# Shaping a nanobody against a Clostridioides difficile surface protein

An isoleucine on a helix, flanked by alanine and serines, offers a nonpolar foothold on our target, a cell wall surface anchor family domain protein from Clostridioides difficile. All structures and binding effects here come from calculation, not experiment.

Target sequence: MKNLSKKAVILSLSLVVVSPLVHKINAQDIEKNREVRYETRKANNLENMTMEEAFPDENFRKVICDKLSILDDGNPIGISQKAIIESTKGLTLGSKSIKNLSGINYFIGLENFSCRGNNLTSLDLSSNINLKELYCNENQLTSLDLSNNRELTTLHCGENNLTT

Starting nanobody: QVQLQESGGGLVQAGGSLRLSCAASGTLVSKNVMGWYRQAPGKQREWVAGITTDGDPAYADFVKGRFTISRDNAKNTVFLQMNSLKPEDTAVYYCNRLIAGSGGELGPWGKGTQVTVSS

Here is the predicted structure of the unmutated complex.
Amino acid sequence: MKNLSKKAVILSLSLVVVSPLVHKINAQDIEKNREVRYETRKANNLENMTMEEAFPDENFRKVICDKLSILDDGNPIGISQKAIIESTKGLTLGSKSIKNLSGINYFIGLENFSCRGNNLTSLDLSSNINLKELYCNENQLTSLDLSNNRELTTLHCGENNLTT
Amino acid sequence: QVQLQESGGGLVQAGGSLRLSCAASGTLVSKNVMGWYRQAPGKQREWVAGITTDGDPAYADFVKGRFTISRDNAKNTVFLQMNSLKPEDTAVYYCNRLIAGSGGELGPWGKGTQVTVSS
């Protein structure tokens, strides 16, 4: 069973997103979002981590340190650095030879994200629930699960190895 | 070296607005993550808002859409537009670079600007 195109993946995602739940079940939506944020916060223990522990890919970590003015000095990430990471809405990582985006889960406020032209084989954006624009084209992704990215309005995922 | 001069504070009635300014010298606001902080009597200084080098704003939860951080790179100045002010917003407001080594002390502070919101 093979889906031959990103169009089939996009159509499957669109059917999931079409539900008109926001205005009818606002209390249920608020409760579900609270549960998701609790699970995300529980999994994201950023304040006790160094930059290397939070962002193991050296190329990814270098871009984050440069853009957010954070020193990679082996000390734990501070409160202000955590707040900036969590409140960052836009992040552009084009053509940085990044292989592993572990740490992107801490950018919980991210709305616009480009990782175009890197060496990614996987991409987990399940914690980035505010994402509106995604440019992940020109990588080596074999799958892409966007079921938690319900705000997405722009998706560029061409030039990958997507089969499903 | 780095100097930060805050201005624009004052006395205002609840529900009113103020626009704070932070003139920087010895550093470029366009090359740093810049932030606003506040300190009320008897409390620790707390982060209010930040703006990245790409111009992305970030806000503490208590702001709730009432404040807007911005900057003018040509004037090397950062701003905080404060709307719908409440008495609990009364504090001395400071700007600074949001740069510290992990766990490090922030750089030199300016004198701040007093914001007083009467009920």

Numbering is sequential along each chain, not by an antibody scheme.

That isoleucine is the target's Ile84, contacted initially by the binder's Ala58 and Leu98. Binder Val33 rests against target Leu68 and Ser69, and binder Asp54 forms a salt bridge with target Lys67. Every mutation is in the binder, and each mutant is built on, and compared with, the best design so far: the baseline.

## 1. Gly50Leu

The predicted outcome of Gly50Leu for engagement of the target is a large loss. Gly50, in CDR2, has no steady contact, and with leucine no reliable complex emerges. The branched side chain probably lacks room.

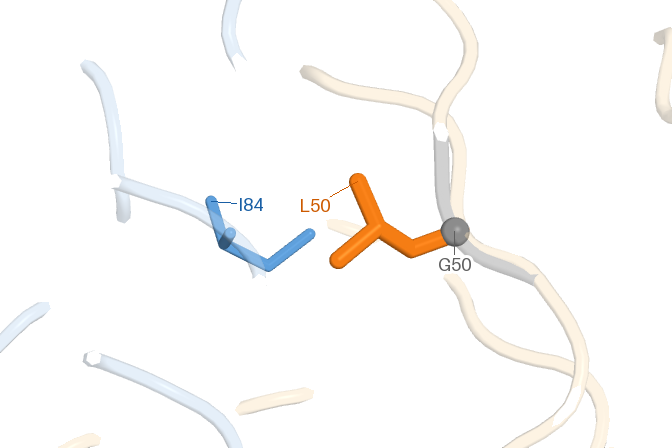
Gly50Leu overlaid on the earlier pose near Ile84, with the old side chain gray, the new one orange and target residues blue. These views use one predicted model apiece and draw its polar contacts as dashes; the description keeps to bonds found in a majority of the models.

## 2. Ala100Asn

Provided Ala100Asn is present, the binder's hold is predicted to tighten. In CDR3, alanine's backbone hydrogen bond to target Gln81 gives way to a hydrogen bond to the backbone of target Ser69 and packing on Ile70 and Leu71. An amide plausibly suits this loop's exposed backbone. The mutant becomes the baseline.

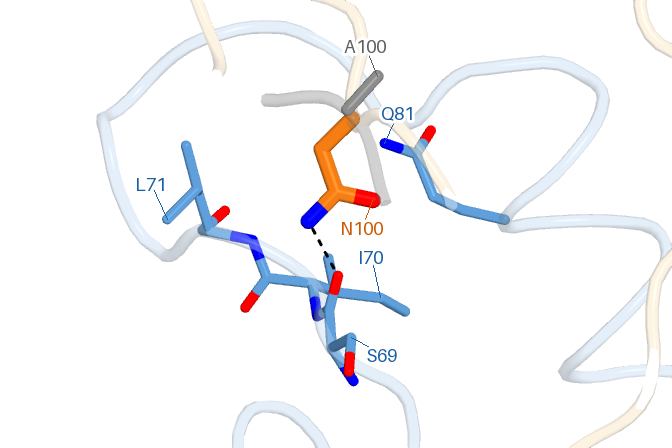
Ala100Asn with target Ser69, Ile70, Leu71 and Gln81.

## 3. Thr53Asp and Pro57Tyr

Thr53Asp and Pro57Tyr, applied together, yield a much looser binder in the model. The original CDR2 residues only graze target Lys67 and Ser87, respectively. The mutant has no dependable pose, and we cannot separate added charge from added bulk.

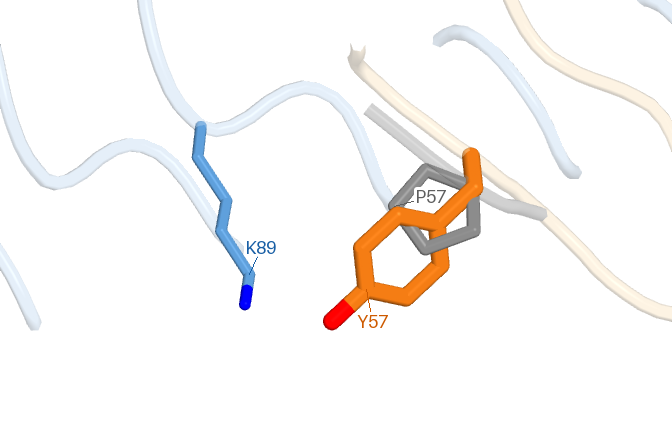
Pro57Tyr overlaid on the earlier pose near target Lys89.

## 4. Val33His, Ala58Ser and Leu98Tyr

For Val33His, Ala58Ser and Leu98Tyr, the computed outcome is a large loss. Val33 packs on target Leu68 and Ser69, Ala58 on Ala83 and Ile84, and Leu98 on Ile84. Adding polar groups throughout this largely nonpolar patch may be why no convincing complex forms.

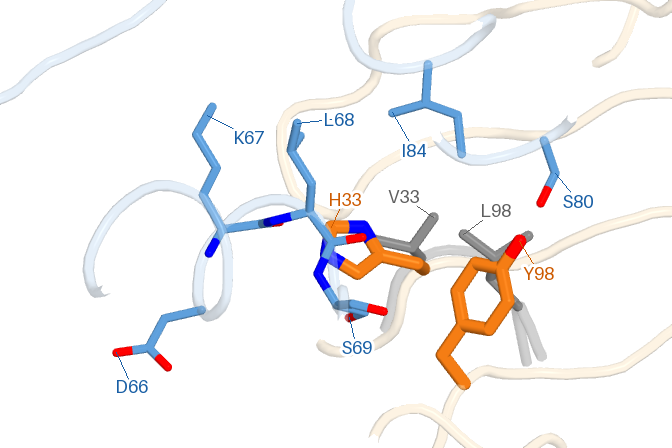
Leu98Tyr and Val33His overlaid on the earlier pose near target Leu68, Ser69 and Ile84.

## 5. Pro57Ile and Asn100Ala

With Pro57Ile and Asn100Ala present, the hold is expected to loosen sharply. The mutant removes the proline beside target Ser87 and the amide bonded to Ser69, and its placement becomes uncertain. Either change could contribute.

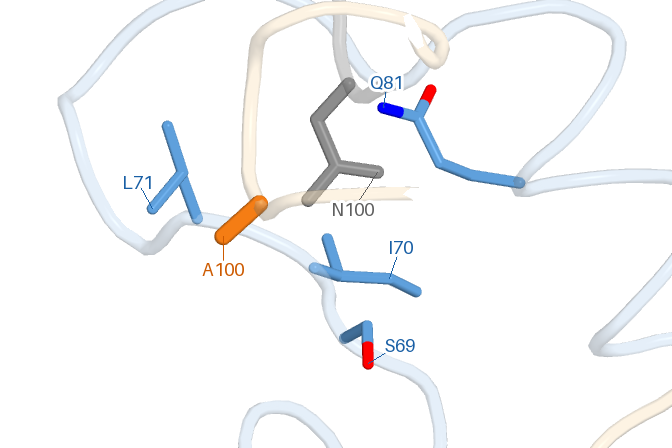
Asn100Ala overlaid on the earlier pose with target Ser69, Ile70, Leu71 and Gln81.

## 6. Gly50Ala

Gly50Ala yields a tighter predicted binder. Where glycine made no lasting contact, the new methyl group packs on target Ile84. Recalling leucine, we infer a gap with space for only a small group. Ala50 joins the baseline.

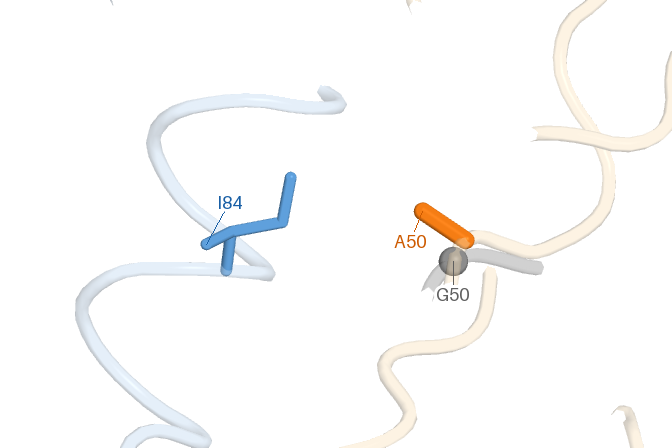
Gly50Ala beside target Ile84.

## 7. Ala58Tyr

The modelled outcome of Ala58Tyr is a large loss of engagement. Alanine in CDR2 lies against target Ala83 and Ile84, whereas tyrosine leaves no trustworthy pose. The helix probably passes too close to admit a ring.

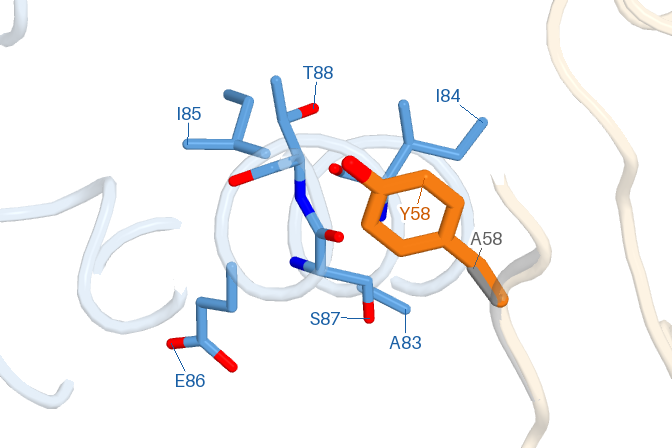
Ala58Tyr overlaid on the earlier pose beside target Ala83 through Thr88.

## 8. Lys31Leu, Leu98Ile and Asn100Ala

Given Lys31Leu, Leu98Ile and Asn100Ala, the hold is predicted to loosen. Position 31 has no steady contact either way. Leu98 packs on target Ser80 and Ile84, but isoleucine merely brushes Ser69 and Ile84. Asn100's contacts are faint in this baseline, while alanine forms backbone hydrogen bonds with target Ser69 and Leu71 and packs on Ile70 and Gln81. Poorer packing at 98 may outweigh those gains, though this is not isolated.

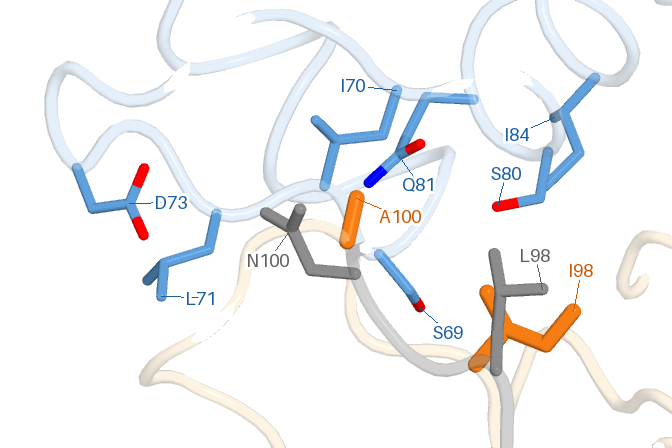
Asn100Ala and Leu98Ile with target Ser69, Leu71, Ser80 and Ile84.

## 9. Leu28Ile, Ser102Asp and Glu105Pro

Leu28Ile, Ser102Asp and Glu105Pro together yield a tighter binder in the model. Positions 28 and 105 have no steady contact before or after. Ser102, in CDR3, packs on target Asn75 and bonds to the backbone of Pro76. Aspartate instead packs on Gly78 and Ile79, hydrogen bonding to the backbones of Ile79 and Ser80 and to the Ser80 side chain. A carboxylate suits the free NH groups at a helix's start, although the gain belongs to the whole set. All three mutations are kept.

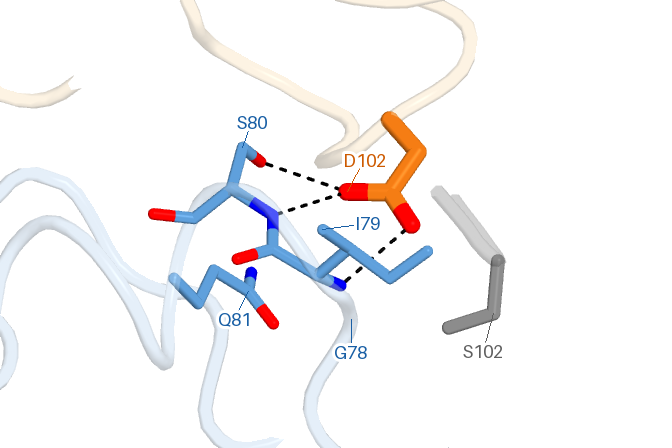
Ser102Asp near target Gly78 through Gln81, with the old binder overlaid on the new pose.

## 10. Asn100Ala

The predicted outcome of Asn100Ala alone is a loss. Asparagine now only skims target Leu71, while alanine packs against it, so the contacts do not explain the result.

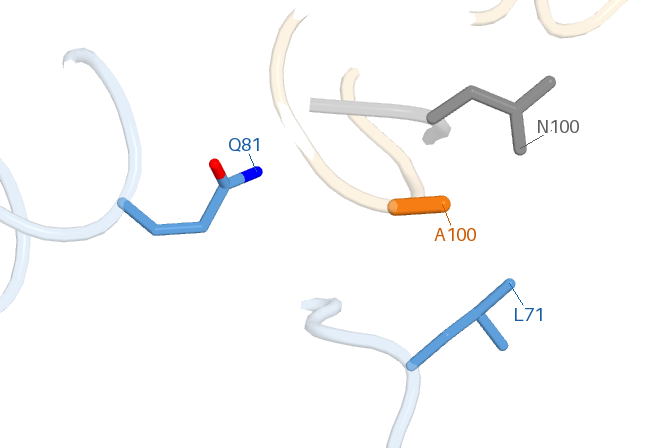
Asn100Ala with target Leu71 and Gln81.

## 11. Val33Ser

Provided Val33Ser is present, the hold is expected to loosen greatly. Valine in CDR1 covers target Leu68 and Ser69, and serine gives no credible complex. A small hydroxyl side chain likely replaces that nonpolar surface poorly.

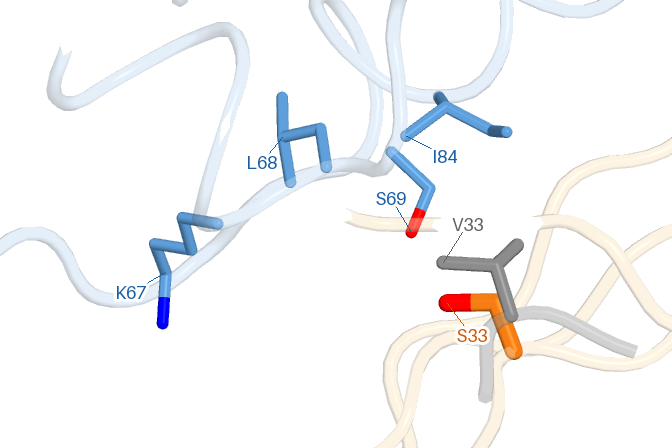
Val33Ser overlaid on the earlier pose near target Lys67, Leu68, Ser69 and Ile84.

## 12. Ala50Trp

Ala50Trp yields a far looser predicted binder. Alanine's methyl group meets target Ile84, but with an indole ring the model finds no reliable pose. As with leucine, crowding is the likely cause.

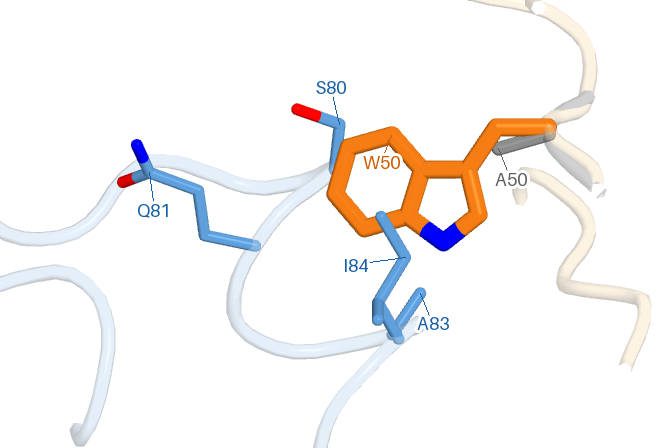
Ala50Trp overlaid on the earlier pose near target Ser80, Gln81, Ala83 and Ile84.

## 13. Val33Asn

For Val33Asn, the computed outcome is a large loss. Valine's packing on target Leu68 and Ser69 gives way to an uncertain pose. Asparagine is close to valine in size, which suggests that polarity matters here.

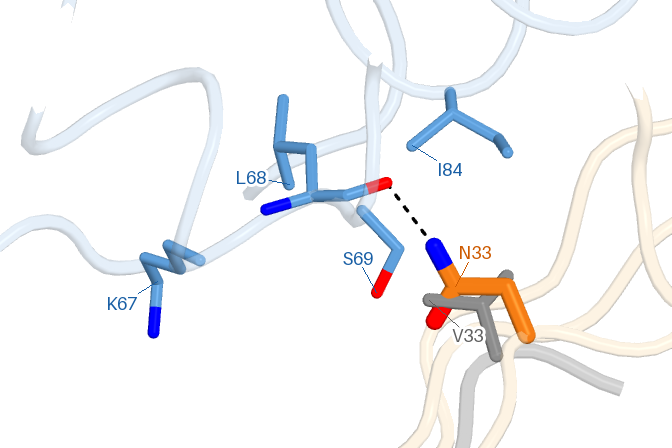
Val33Asn with target Lys67, Leu68, Ser69 and Ile84.

## 14. Gly101Phe

With Gly101Phe present, the hold is predicted to loosen sharply. Glycine in CDR3 lightly touches target Ser80 and Gln81. Phenylalanine only grazes Gln81, and binder Leu98 loses its packing on Ser80. The loop may need glycine's smallness or flexibility to settle.

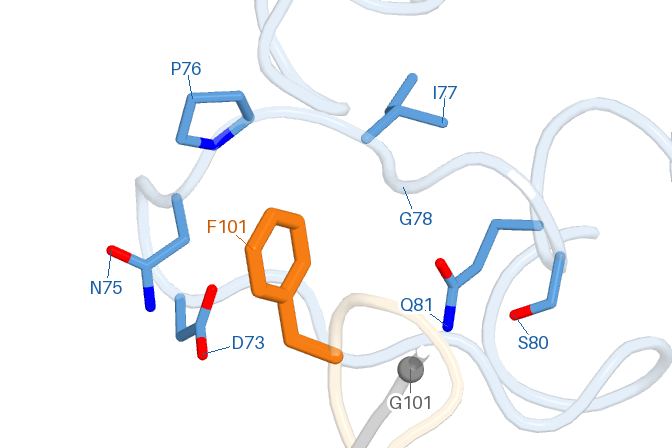
Gly101Phe near target Asp73, Asn75, Ser80 and Gln81.

## 15. Val33Leu, Gly101Arg and Asp102Ile

Val33Leu, Gly101Arg and Asp102Ile yield a much looser binder in the model. Leu33 keeps target Ser69 but trades Leu68 for Ile84. Position 101 shifts from faint contact with Ser80 and Gln81 to faint contact with Leu71, Asp73 and Asn75. Ile102 just reaches Asn75, giving up aspartate's packing and hydrogen bonds, and binder Asp56 loses its bond to the target's Lys89 backbone. The missing hydrogen bonds are a plausible, but not isolated, cause.

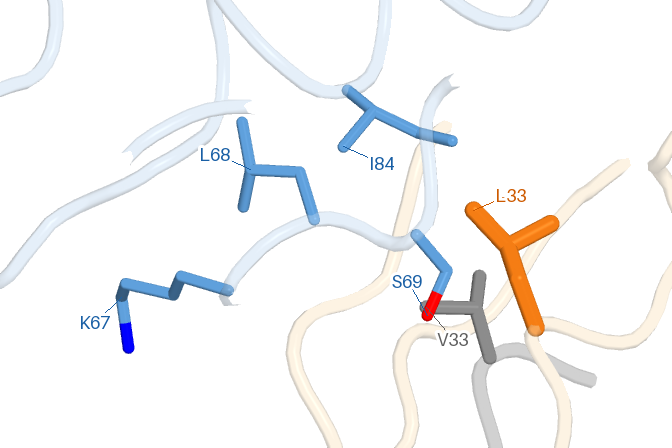
Val33Leu with target Lys67, Leu68, Ser69 and Ile84.

## 16. Asp54Glu

The predicted outcome of Asp54Glu is essentially no change. Aspartate's salt bridge to target Lys67 disappears, and the longer glutamate finds no steady partner, suggesting that this CDR2 ion pair contributes little. The baseline keeps Asp54.

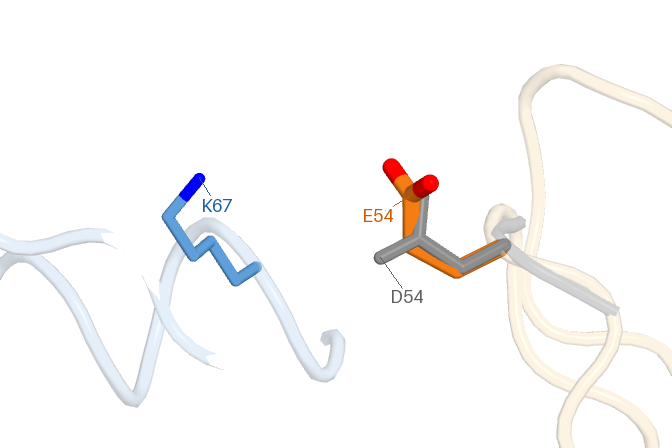
Asp54Glu beside target Lys67.

## 17. Pro57Lys and Gly103Asn

Provided Pro57Lys and Gly103Asn are present, the hold is expected to tighten. Proline only grazes target Ser87, whereas lysine hydrogen bonds to it through its backbone, and binder Asp56 gains packing on target Thr88. Position 103 has no steady contact in either form. Replacing proline frees a backbone NH, but tyrosine and isoleucine did so too in mutants that fared badly, so that cannot be the whole explanation. Both mutations enter the baseline.

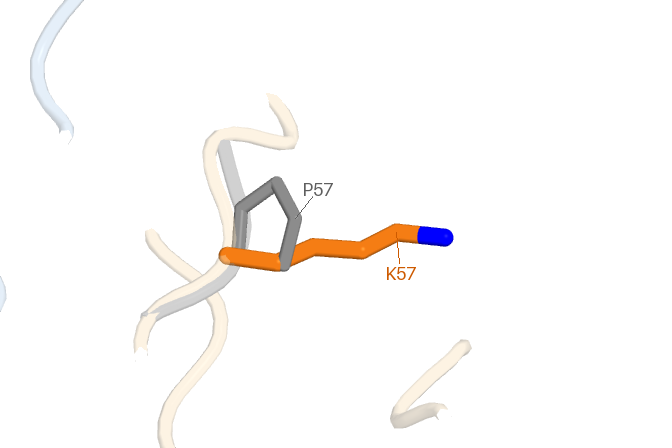
Pro57Lys, with no target residue near enough to be drawn.

## 18. Val33Phe

Val33Phe yields a looser predicted binder. The ring keeps target Leu68 and trades Ser69 for Ile84. Binder Asn100 gains packing on Leu71, but Asp56 stops packing on Thr88 and Lys89, and Leu98 on Ser80. Phenylalanine costs less than serine or asparagine, yet its bulk seems to displace other contacts.

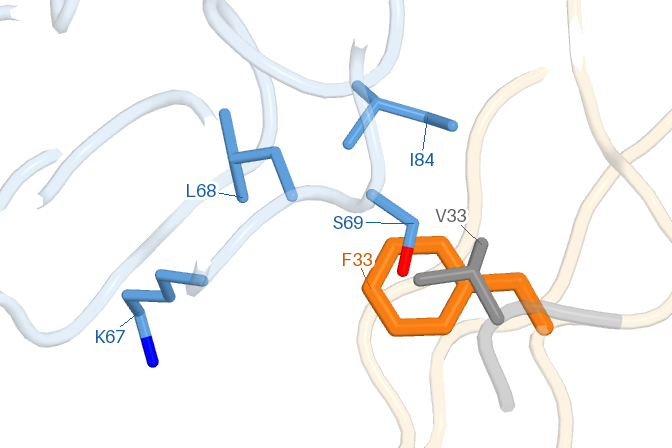
Val33Phe with target Lys67, Leu68, Ser69 and Ile84.

## What the target wants

The best design is mutant 17, carrying Leu28Ile, Gly50Ala, Pro57Lys, Ala100Asn, Ser102Asp, Gly103Asn and Glu105Pro. It is predicted to bind far better than the start, with a confidently modelled interface.

Final nanobody: QVQLQESGGGLVQAGGSLRLSCAASGTIVSKNVMGWYRQAPGKQREWVAAITTDGDKAYADFVKGRFTISRDNAKNTVFLQMNSLKPEDTAVYYCNRLINGDNGPLGPWGKGTQVTVSS

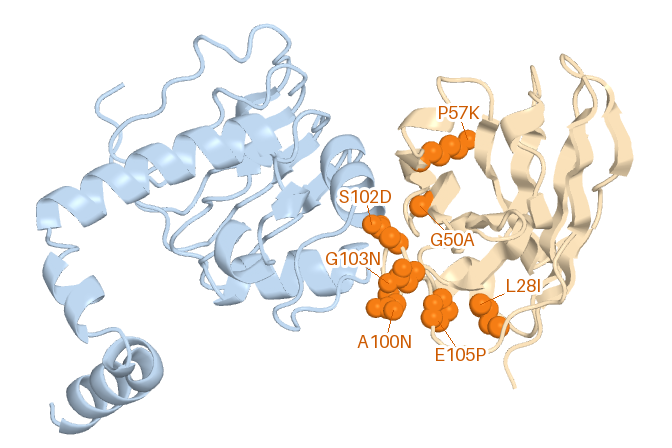
The final complex, with the target pale blue, the binder pale orange and side chains that differ from the start as orange spheres.

The predictions favor a closely fitted nonpolar core. The binder's Ala50, Ala58 and Leu98 surround target Ile84, framework Trp47 lies against Ile79, Ser80 and Ala83, and Val33 covers Leu68 and Ser69. Positions 50 and 58 suit alanine, and 33 suits a compact hydrophobic side chain.

Around that core, they favor hydrogen bonding: binder Asp102 to target Ile79 and Ser80, Asp56 to the Lys89 backbone, and the Lys57 backbone to Ser87, though none of these positions was tested alone. Asparagine is preferred to alanine at 100 for reasons the final contacts leave unclear, while the salt bridge to target Lys67 appears dispensable.

The predictions argue against bulk at binder positions 50, 58 and 101, and against polar or oversized side chains at 33.